# Nanobody design against 4a-hydroxytetrahydrobiopterin dehydratase

The target was 4a-hydroxytetrahydrobiopterin dehydratase, an enzyme that helps recycle the cofactor tetrahydrobiopterin. The site brought together its N-terminal segment, a nearby strand and turn, and a loop leading into the last helix.

Target sequence: MLNLLTEVNSEWVLQEDMSIQRAYSFANFAEALAFVNQAGEICETENHHADFSLRWGAATVKIWTHDVGGLTRSDFILAAKIDQL

Starting nanobody: QVQLVESGGGLVQPGGSLRLSCAASGIDFSGSWPGWYRQAPGKQRELVARSKDDGTTTYADSVKGRFTISRDNDKSTVYLQMNSLKPEDTAVYYCNIYYYDPEYDMIGRSWGQGTQVTVSS

Predicted starting complex, target first:
């Protein structure tokens, strides 16, 4: 289970609030928006939703399980699927 | 139920040494990631050192070469050897551990109560 923190993309960073977060860079806003839409569709399919931050040329994805105080297997499954985009 | 018991803090002169200990119970310690954080008055808590279950260690730049984290899996205990202490090392030091909770199939985190380290002449 703890090894999942090292087996997802190395750019996912464990945060103090028990979330994992990854920052993405893009050439422009349109590409960042397209990524967020694709990641959002994965969230809907998994019924597990990330927090997104979107700005010109960048996006941030934050994955956590509300109400449990820890990271669940669903958080890592979502991260791994987003890694495949 | 996870419990962390810290010991070893105190008052020491500059250049001195202290060894902190943190004994853990209620978890599979050998598969866990124990670490040490510190918080000085008016500052944010910062990671000082972490020991992963695969033997890797990480340190804050400000303590590299002076502090050494170690663990004894048989005693479920993590240590922080602090050498060449400076006044800026004065802080409350917290034991912290990431662990697997098989009952809930999750990664959890626990904090100790903290132990005061004061470096002053």
């Amino acid at each position: 289970m703890l090894n999942l923190l090292t087996e997802v993309n190395s750019e996912w960073v464990l945060q103090e609030d028990m979330s994992i977060q990854r920052a993405y860079s893009f050439a422009n806003f349109a590409e960042a928006l397209a990524f967020v839409n694709q990641a959002g569709e994965i969230c809907e399919t998994e019924n597990h939703h990330a927090d997104f931050s979107l700005r010109w040329g960048a996006a941030t994805v934050k994955i956590w399980t509300h109400d449990v105080g820890g990271l669940t297997r669903s958080d890592f499954i979502l991260a791994a699927k987003i890694d495949q985009l | 139920q996870v419990q962390l018991v810290e010991s070893g803090g105190g008052l020491v002169q500059p250049g001195g040494s202290l060894r902190l200990s943190c004994a853990a119970s209620g978890i599979d310690f050998s598969g866990s990631w124990p670490g040490w954080y510190r918080q000085a008055p008016g500052k944010q808590r910062e990671l000082v050192a972490r020991s992963k279950d695969d033997g890797t260690t990480t340190y804050a730049d400000s303590v590299k070469g002076r502090f050494t984290i170690s663990r004894d899996n048989d005693k479920s205990t993590v240590y922080l050897q602090m050498n060449s202490l400076k006044p800026e090392d004065t802080a409350v030091y917290y034991c912290n551990i990431y662990y697997y909770d098989p009952e809930y199939d999750m990664i959890g985190r626990s904090w100790g109560q903290g132990t005061q380290v004061t470096v002053s002449s």

Residues are numbered sequentially along each chain, not by an antibody scheme. All structures and changes in binding were computed by a model, and none was measured in the laboratory.

At the start, the nanobody's Trp33 in CDR1 lay against target Leu2, Leu5 and Thr6, and CDR3 supplied the other main contacts. Its Tyr98 met target Leu14 and Met18, Tyr100 met Met1, and Asp105 formed a salt bridge with Arg73. Binder Met106, Ile107 and Arg109 reached toward the target's loops. Each step made substitutions in the incumbent, the best design so far, and was compared with it.

## CDR1 and CDR3 at the target's N-terminus

Step 1, Ser32Tyr in CDR1, made binding less likely by the model. The serine had only grazed target Leu2, and the tyrosine variant could not be placed with confidence. A ring may have been too bulky there.

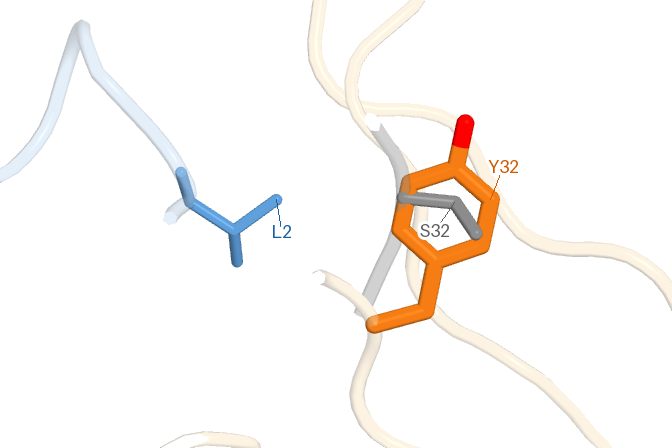
Ser32Tyr beside target Leu2, with the old side chain in gray, the new one in orange and target residues in blue. Each close-up shows one of several predicted models, with close polar atoms joined by dashes; a bond that most other predictions lack is treated as absent in the text.

Step 2, Tyr100Phe in CDR3, left the predicted chance of binding about the same. Phenylalanine kept the contact with target Met1, and binder Ile107 added packing against target Leu71. The tyrosine hydroxyl appeared dispensable in this pose, but the incumbent stayed.

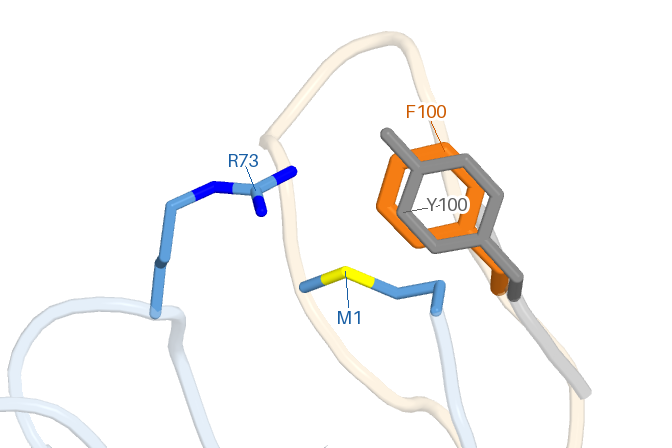
Tyr100Phe with target Met1 and Arg73.

In step 3, the model judged Trp33Tyr + Tyr99Trp less likely to bind. Trp33 had covered target Leu2, Leu5 and Thr6, while Tyr99 in CDR3 had only brushed Leu2. One ring shrank as the other grew, and with no reliable pose, neither could be singled out.

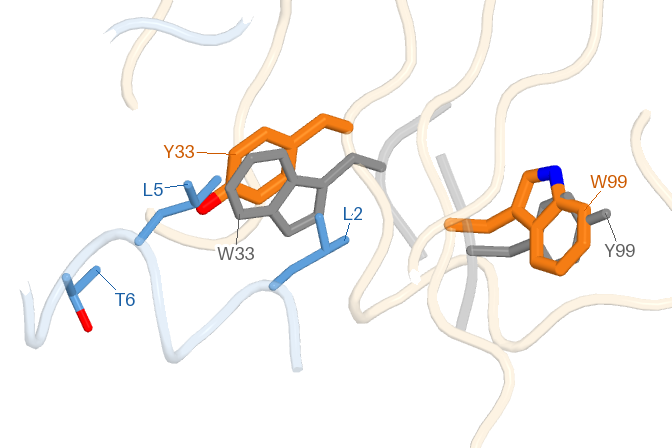
Trp33Tyr + Tyr99Trp near target Leu2, Leu5 and Thr6.

Step 4, Trp33Tyr + Tyr100Trp, also lowered the modelled likelihood of binding. It altered both the ring on target Leu2, Leu5 and Thr6 and the ring on Met1, and the resulting pose was uncertain. Trp33Tyr was common to steps 3 and 4, but had not been tested alone.

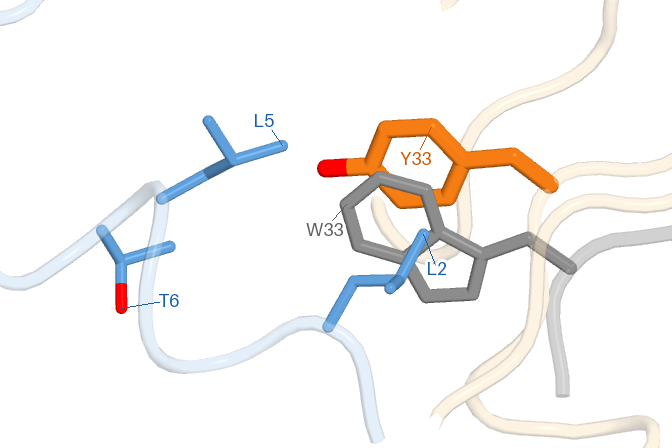
Trp33Tyr with target Leu2, Leu5 and Thr6.

## CDR3 between the N-terminus and the strand

With Tyr98His + Tyr100His in step 5, binding was about as likely as before in the model. His98 still lay on target Leu14 and Met18, and His100 on Met1. Smaller, more polar rings could apparently do the same work, and the incumbent was retained.

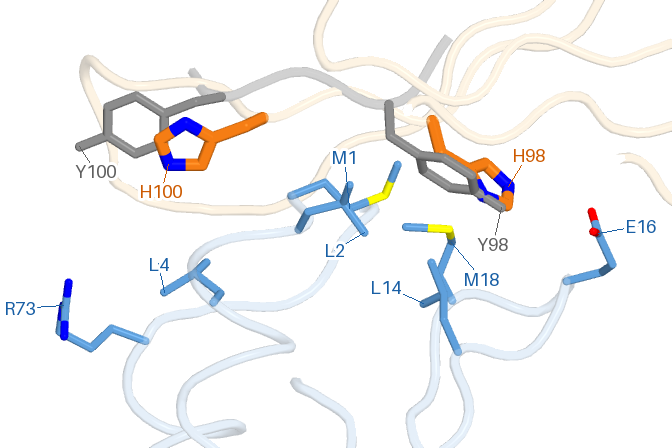
Tyr98His + Tyr100His among target residues including Met1, Leu14 and Met18.

Step 6, Tyr100Ile + Arg109Lys, made no real difference to the prediction and was not adopted. Ile100 touched target Leu2 as well as Met1. Lys109 stayed against target Met18 and replaced the arginine's hydrogen bond to the Glu16 backbone with a salt bridge to that residue. Binder Trp33 also reached target Asn3, and Tyr98 reached Leu5, so a richer set of contacts did not in itself make a better design.

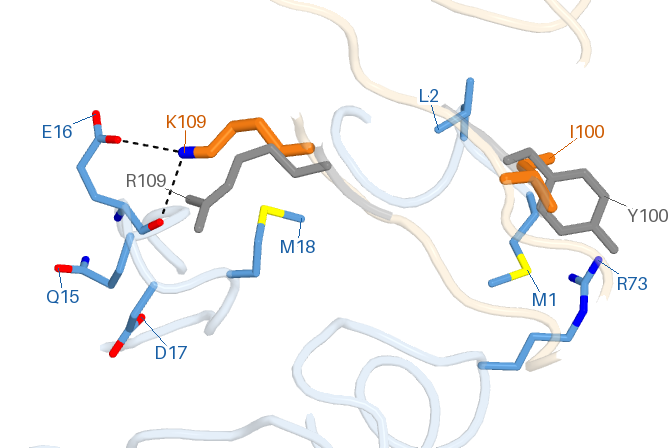
Tyr100Ile + Arg109Lys near target Met1, Leu2, Glu16 and Met18.

Step 7, Tyr98Arg + Tyr100Glu, was likewise about as likely to bind, by the model, and was set aside. Arg98 kept the packing on target Leu14 and Met18, plausibly through its long aliphatic stem. Glu100 left target Met1 for Leu2, Asn3 and Leu4, hydrogen bonding to the Asn3 backbone.

Elsewhere, binder Gly31 formed a backbone hydrogen bond with target Met1 as Ile107 lost touch with it. Binder Trp33 gained target Leu14, and framework Tyr37 hydrogen bonded to Glu16. The target's N-terminus seemed able to settle in more than one way.

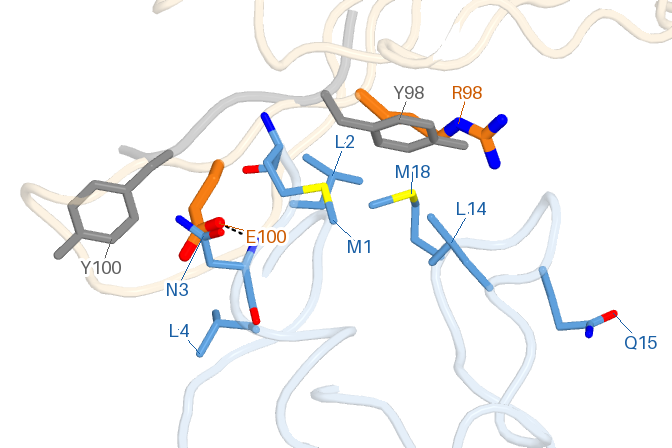
Tyr98Arg + Tyr100Glu with target Met1 through Leu4, Leu14 and Met18.

## Around target Leu2, Glu16 and Arg73

Step 8, Ser32His, was less likely to bind according to the model. The light contact with target Leu2 gave way to an uncertain pose. As with tyrosine, a ring at this position may have crowded the interface or disturbed CDR1.

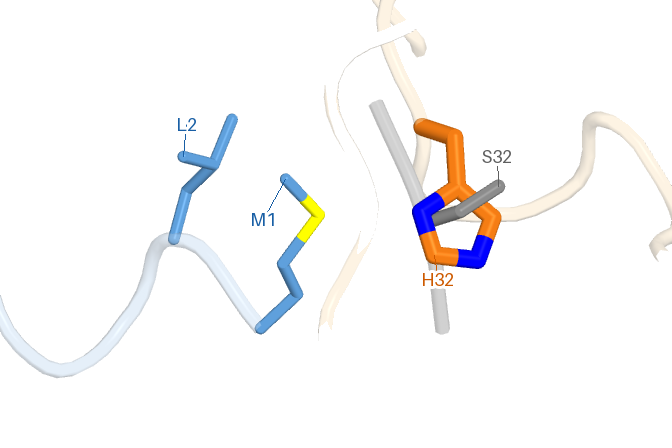
Ser32His beside target Met1 and Leu2.

In step 9, Ser32Leu + Met106Asp made predicted binding far less likely. Ser32 had skimmed target Leu2 and Met106 had rested on Thr72, but the variant had no dependable pose. Added bulk in CDR1 or a charge replacing a nonpolar contact in CDR3 could each have contributed.

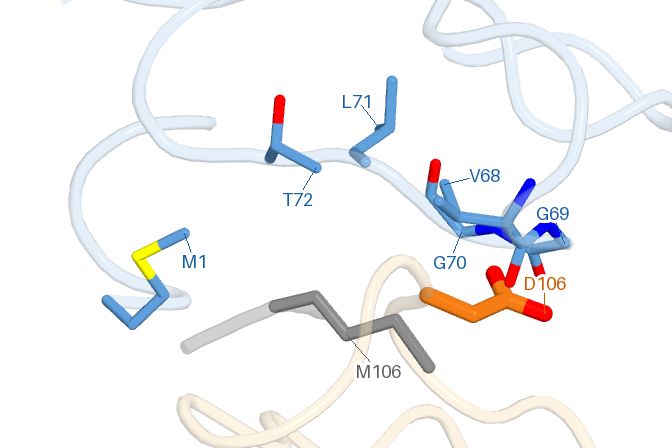
Met106Asp laid onto the incumbent's pose, beside target Met1 and Val68 through Thr72.

The model found step 10, Ser32Tyr + Tyr99Trp, far less likely to bind and could not dock it convincingly. Both original residues had sat at the fringe of target Leu2. The loss exceeded that from Ser32Tyr alone, suggesting that Trp99 added to the harm and that a light contact need not mean spare room.

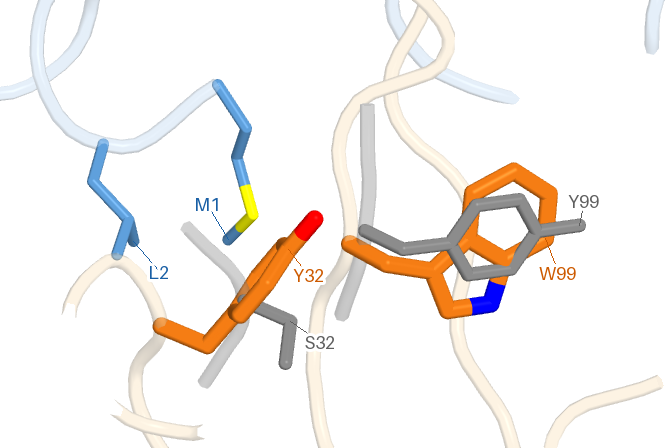
Ser32Tyr + Tyr99Trp near target Met1 and Leu2.

Arg109Lys, alone in step 11, left the modelled odds of binding essentially unchanged. Lysine preserved the hydrogen bond to the target Glu16 backbone and the packing on Met18. Either long, positive side chain seemed adequate, and the arginine stayed.

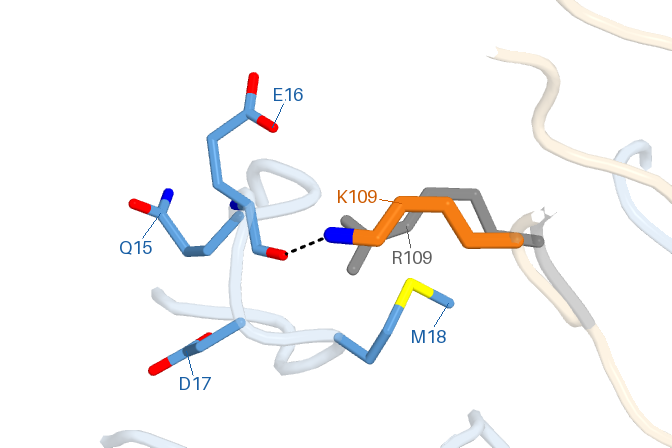
Arg109Lys with target Gln15, Glu16, Asp17 and Met18.

Step 12, Asp105Lys, reduced the computed likelihood of binding. The aspartate had formed a salt bridge with target Arg73, and the variant's placement was unreliable. Reversing the charge presumably exchanged attraction for repulsion.

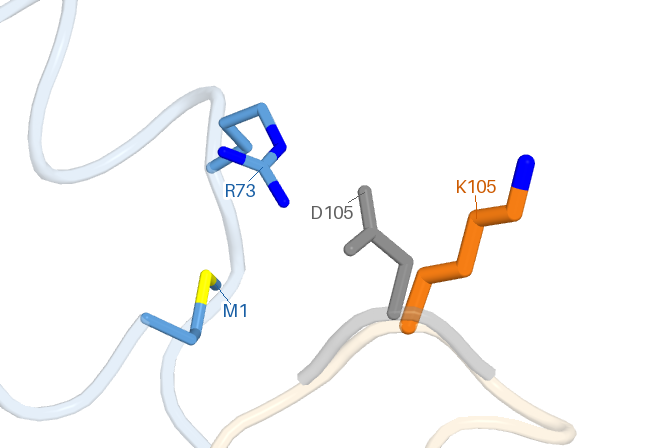
Asp105Lys laid onto the incumbent's pose, near target Met1 and Arg73.

## The target's leucine patch

Step 13, Tyr98Asn, was more likely to bind, by the model, and became the incumbent. Asparagine kept the contact with target Leu14 but gave up Met18. Binder Trp33 gained Leu14, Tyr37 hydrogen bonded to target Glu16, and Tyr100 moved onto Asn3, while both Tyr100 and Ile107 left Met1.

The shorter side chain may have let its neighbors settle closer to the strand. Similar shifts had brought no gain in step 7, however, so the contacts did not fully explain the result.

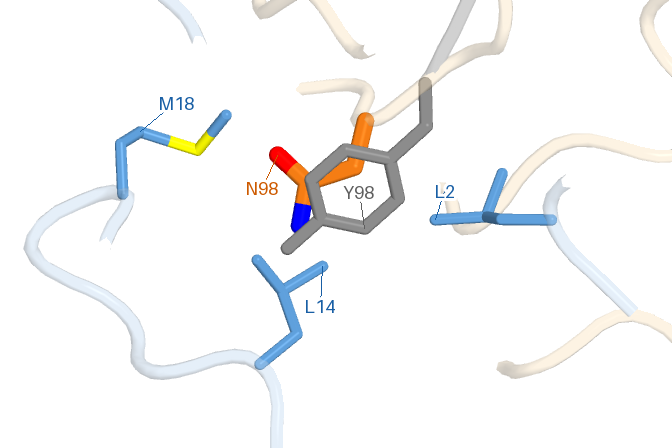
Tyr98Asn with target Leu2, Leu14 and Met18.

Step 14, Asn98Leu + Ile107Glu, was far less likely to bind in the model, which found no trustworthy pose. Asn98 had touched target Leu14. Ile107 had nestled among target Leu2, Leu4, Leu5 and Phe76, with a backbone hydrogen bond to Leu71. Burying a carboxylate in that nonpolar pocket was a plausible cause, although the substitutions were not separated.

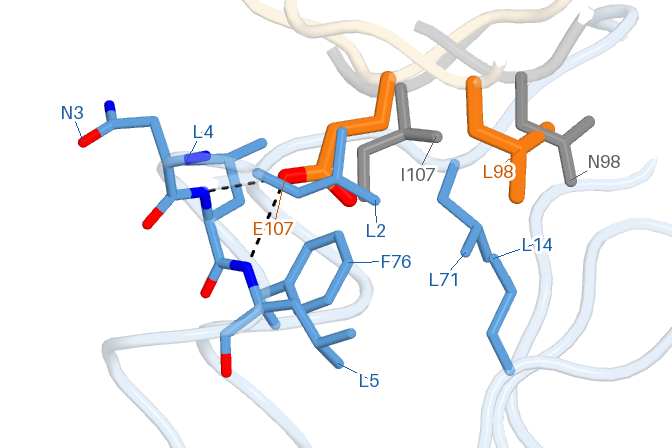
Asn98Leu + Ile107Glu among target Leu2, Leu4, Leu5, Leu14, Leu71 and Phe76.

Predicted binding also became far less likely with Tyr100Trp in step 15. The tyrosine had lain against target Asn3 and Leu4, whereas the tryptophan variant had no clear placement. The larger indole may not have fitted, which could also have contributed in step 4.

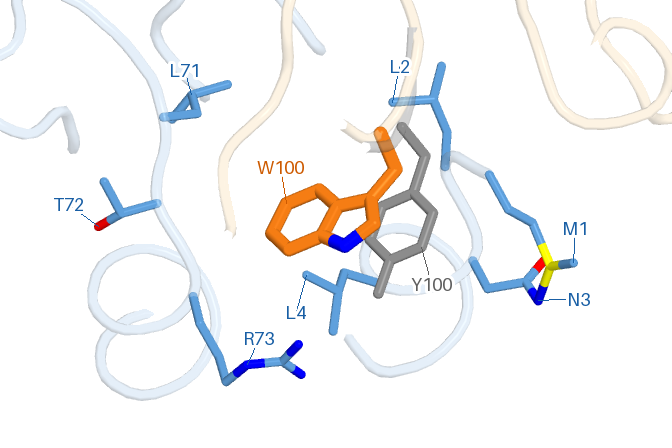
Tyr100Trp near target Met1 through Leu4 and Leu71 through Arg73.

Step 16, Trp33Tyr + Gly108Arg, was far more likely to bind, by the model, and both substitutions entered the incumbent. Tyr33 covered target Leu2, Leu5 and Leu14, as the tryptophan had. Gly108 in CDR3 had lightly touched target Met18, Gly69 and Gly70, and Arg108 only skimmed Met18 and Gly69. Binder Met106 gained packing on target Leu71 and Thr72.

These modest changes did not account for so large a gain. Replacing glycine may have steadied CDR3, or tyrosine may have fitted better alongside Asn98, but neither substitution was isolated. Trp33Tyr had lost in steps 3 and 4, with different partners and Tyr98 still present.

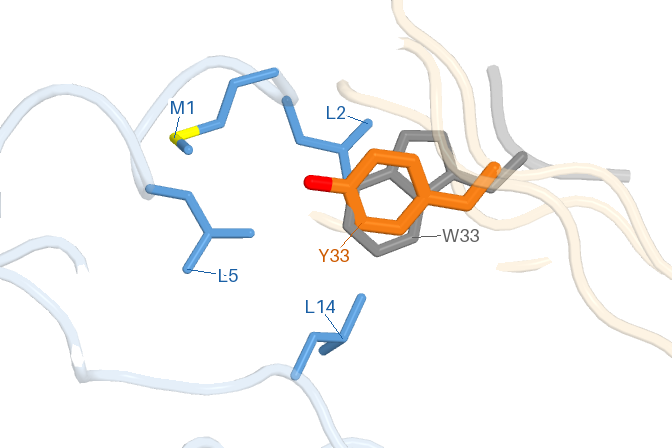
Trp33Tyr with target Met1, Leu2, Leu5 and Leu14.

## CDR2 and the CDR3 loop

In step 17, the model rated Arg50Gln + Tyr100Asp far less likely to bind and left its pose in doubt. Arg50 in CDR2 had formed a salt bridge with target Glu16, which neutral glutamine could not replace. Aspartate also offered less surface than tyrosine for target Asn3 and Leu4. Either loss could have mattered, though glutamate at position 100 had been tolerated in step 7.

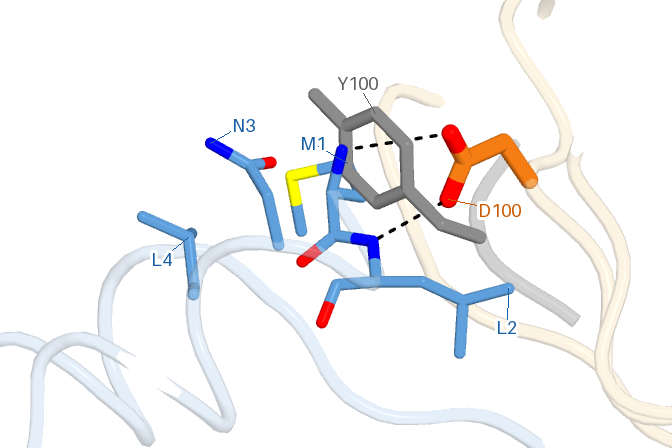
Tyr100Asp with target Met1, Leu2, Asn3 and Leu4.

Step 18, Tyr100Met, made binding less likely in the prediction. Methionine held on to target Leu4 but lost Asn3, and binder Met106 lost target Leu71. A new backbone hydrogen bond between binder Gly31 and target Met1 evidently did not compensate. Tyrosine seemed the better fit in this incumbent, although the starting design had tolerated nonaromatic residues here in paired substitutions.

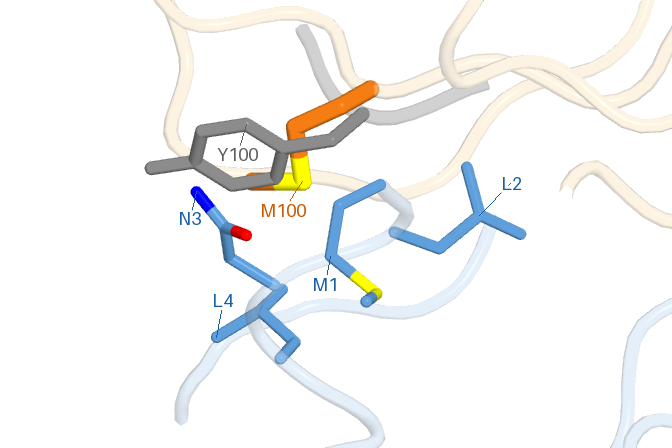
Tyr100Met with target Met1, Leu2, Asn3 and Leu4.

Step 19, Met106Ile, was less likely to bind, by the model. Methionine had stretched across target Val68, Gly70, Leu71 and Thr72, while isoleucine kept only Leu71 and Thr72. The shorter, branched side chain apparently could not span the loop.

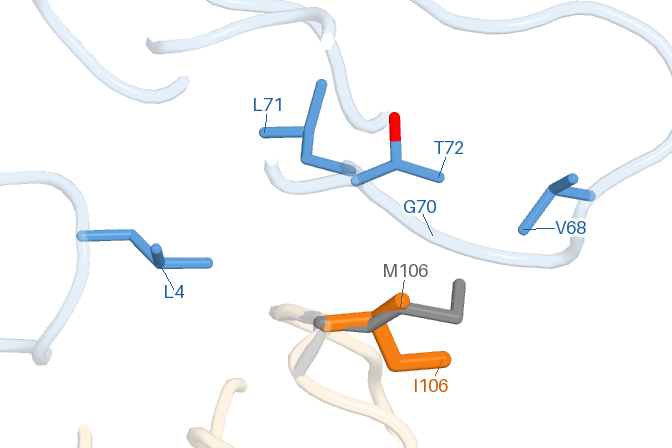
Met106Ile with target Leu4, Val68, Gly70, Leu71 and Thr72.

## The interface as a whole

The best design was that of step 16, carrying Trp33Tyr + Tyr98Asn + Gly108Arg. The model placed it confidently and judged it far more likely to bind than the starting nanobody.

Final sequence: QVQLVESGGGLVQPGGSLRLSCAASGIDFSGSYPGWYRQAPGKQRELVARSKDDGTTTYADSVKGRFTISRDNDKSTVYLQMNSLKPEDTAVYYCNINYYDPEYDMIRRSWGQGTQVTVSS

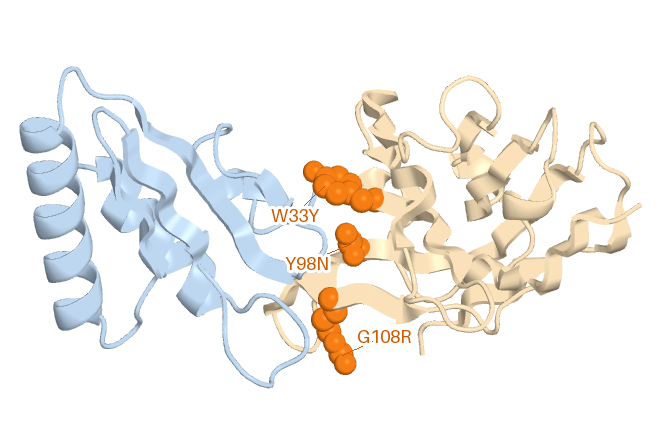
The whole final complex, with the target in pale blue, the binder in pale orange and side chains that differ from the start as orange spheres.

The predictions favored a nonpolar center, with binder Ile107 among target Leu2, Leu4, Leu5 and Phe76, and an aromatic residue at position 33 over Leu2, Leu5 and Leu14. Around it, they favored a small polar Asn98 against target Leu14, Tyr100 against Asn3 and Leu4, and a long, unbranched Met106 along Val68 to Thr72. Tyr33 and Arg108 were supported only as a pair, with Asn98 present.

The favored design also matched the target's charges, with binder Asp105 opposite Arg73 and Arg50 opposite Glu16. Target Glu16 was further held by binder Tyr37, Leu47 and, through its backbone, Arg109, where lysine had served equally well in the starting design. Binder Asp53 in CDR2 hydrogen bonded to the backbone of target Met1.

The predictions argued against rings at binder position 32, tryptophan or methionine at 100, a positive charge at 105 and isoleucine at 106. On the weaker evidence of paired substitutions, they also discouraged tryptophan at 99, acidic residues at 106 or 107, and removing the positive charge at 50.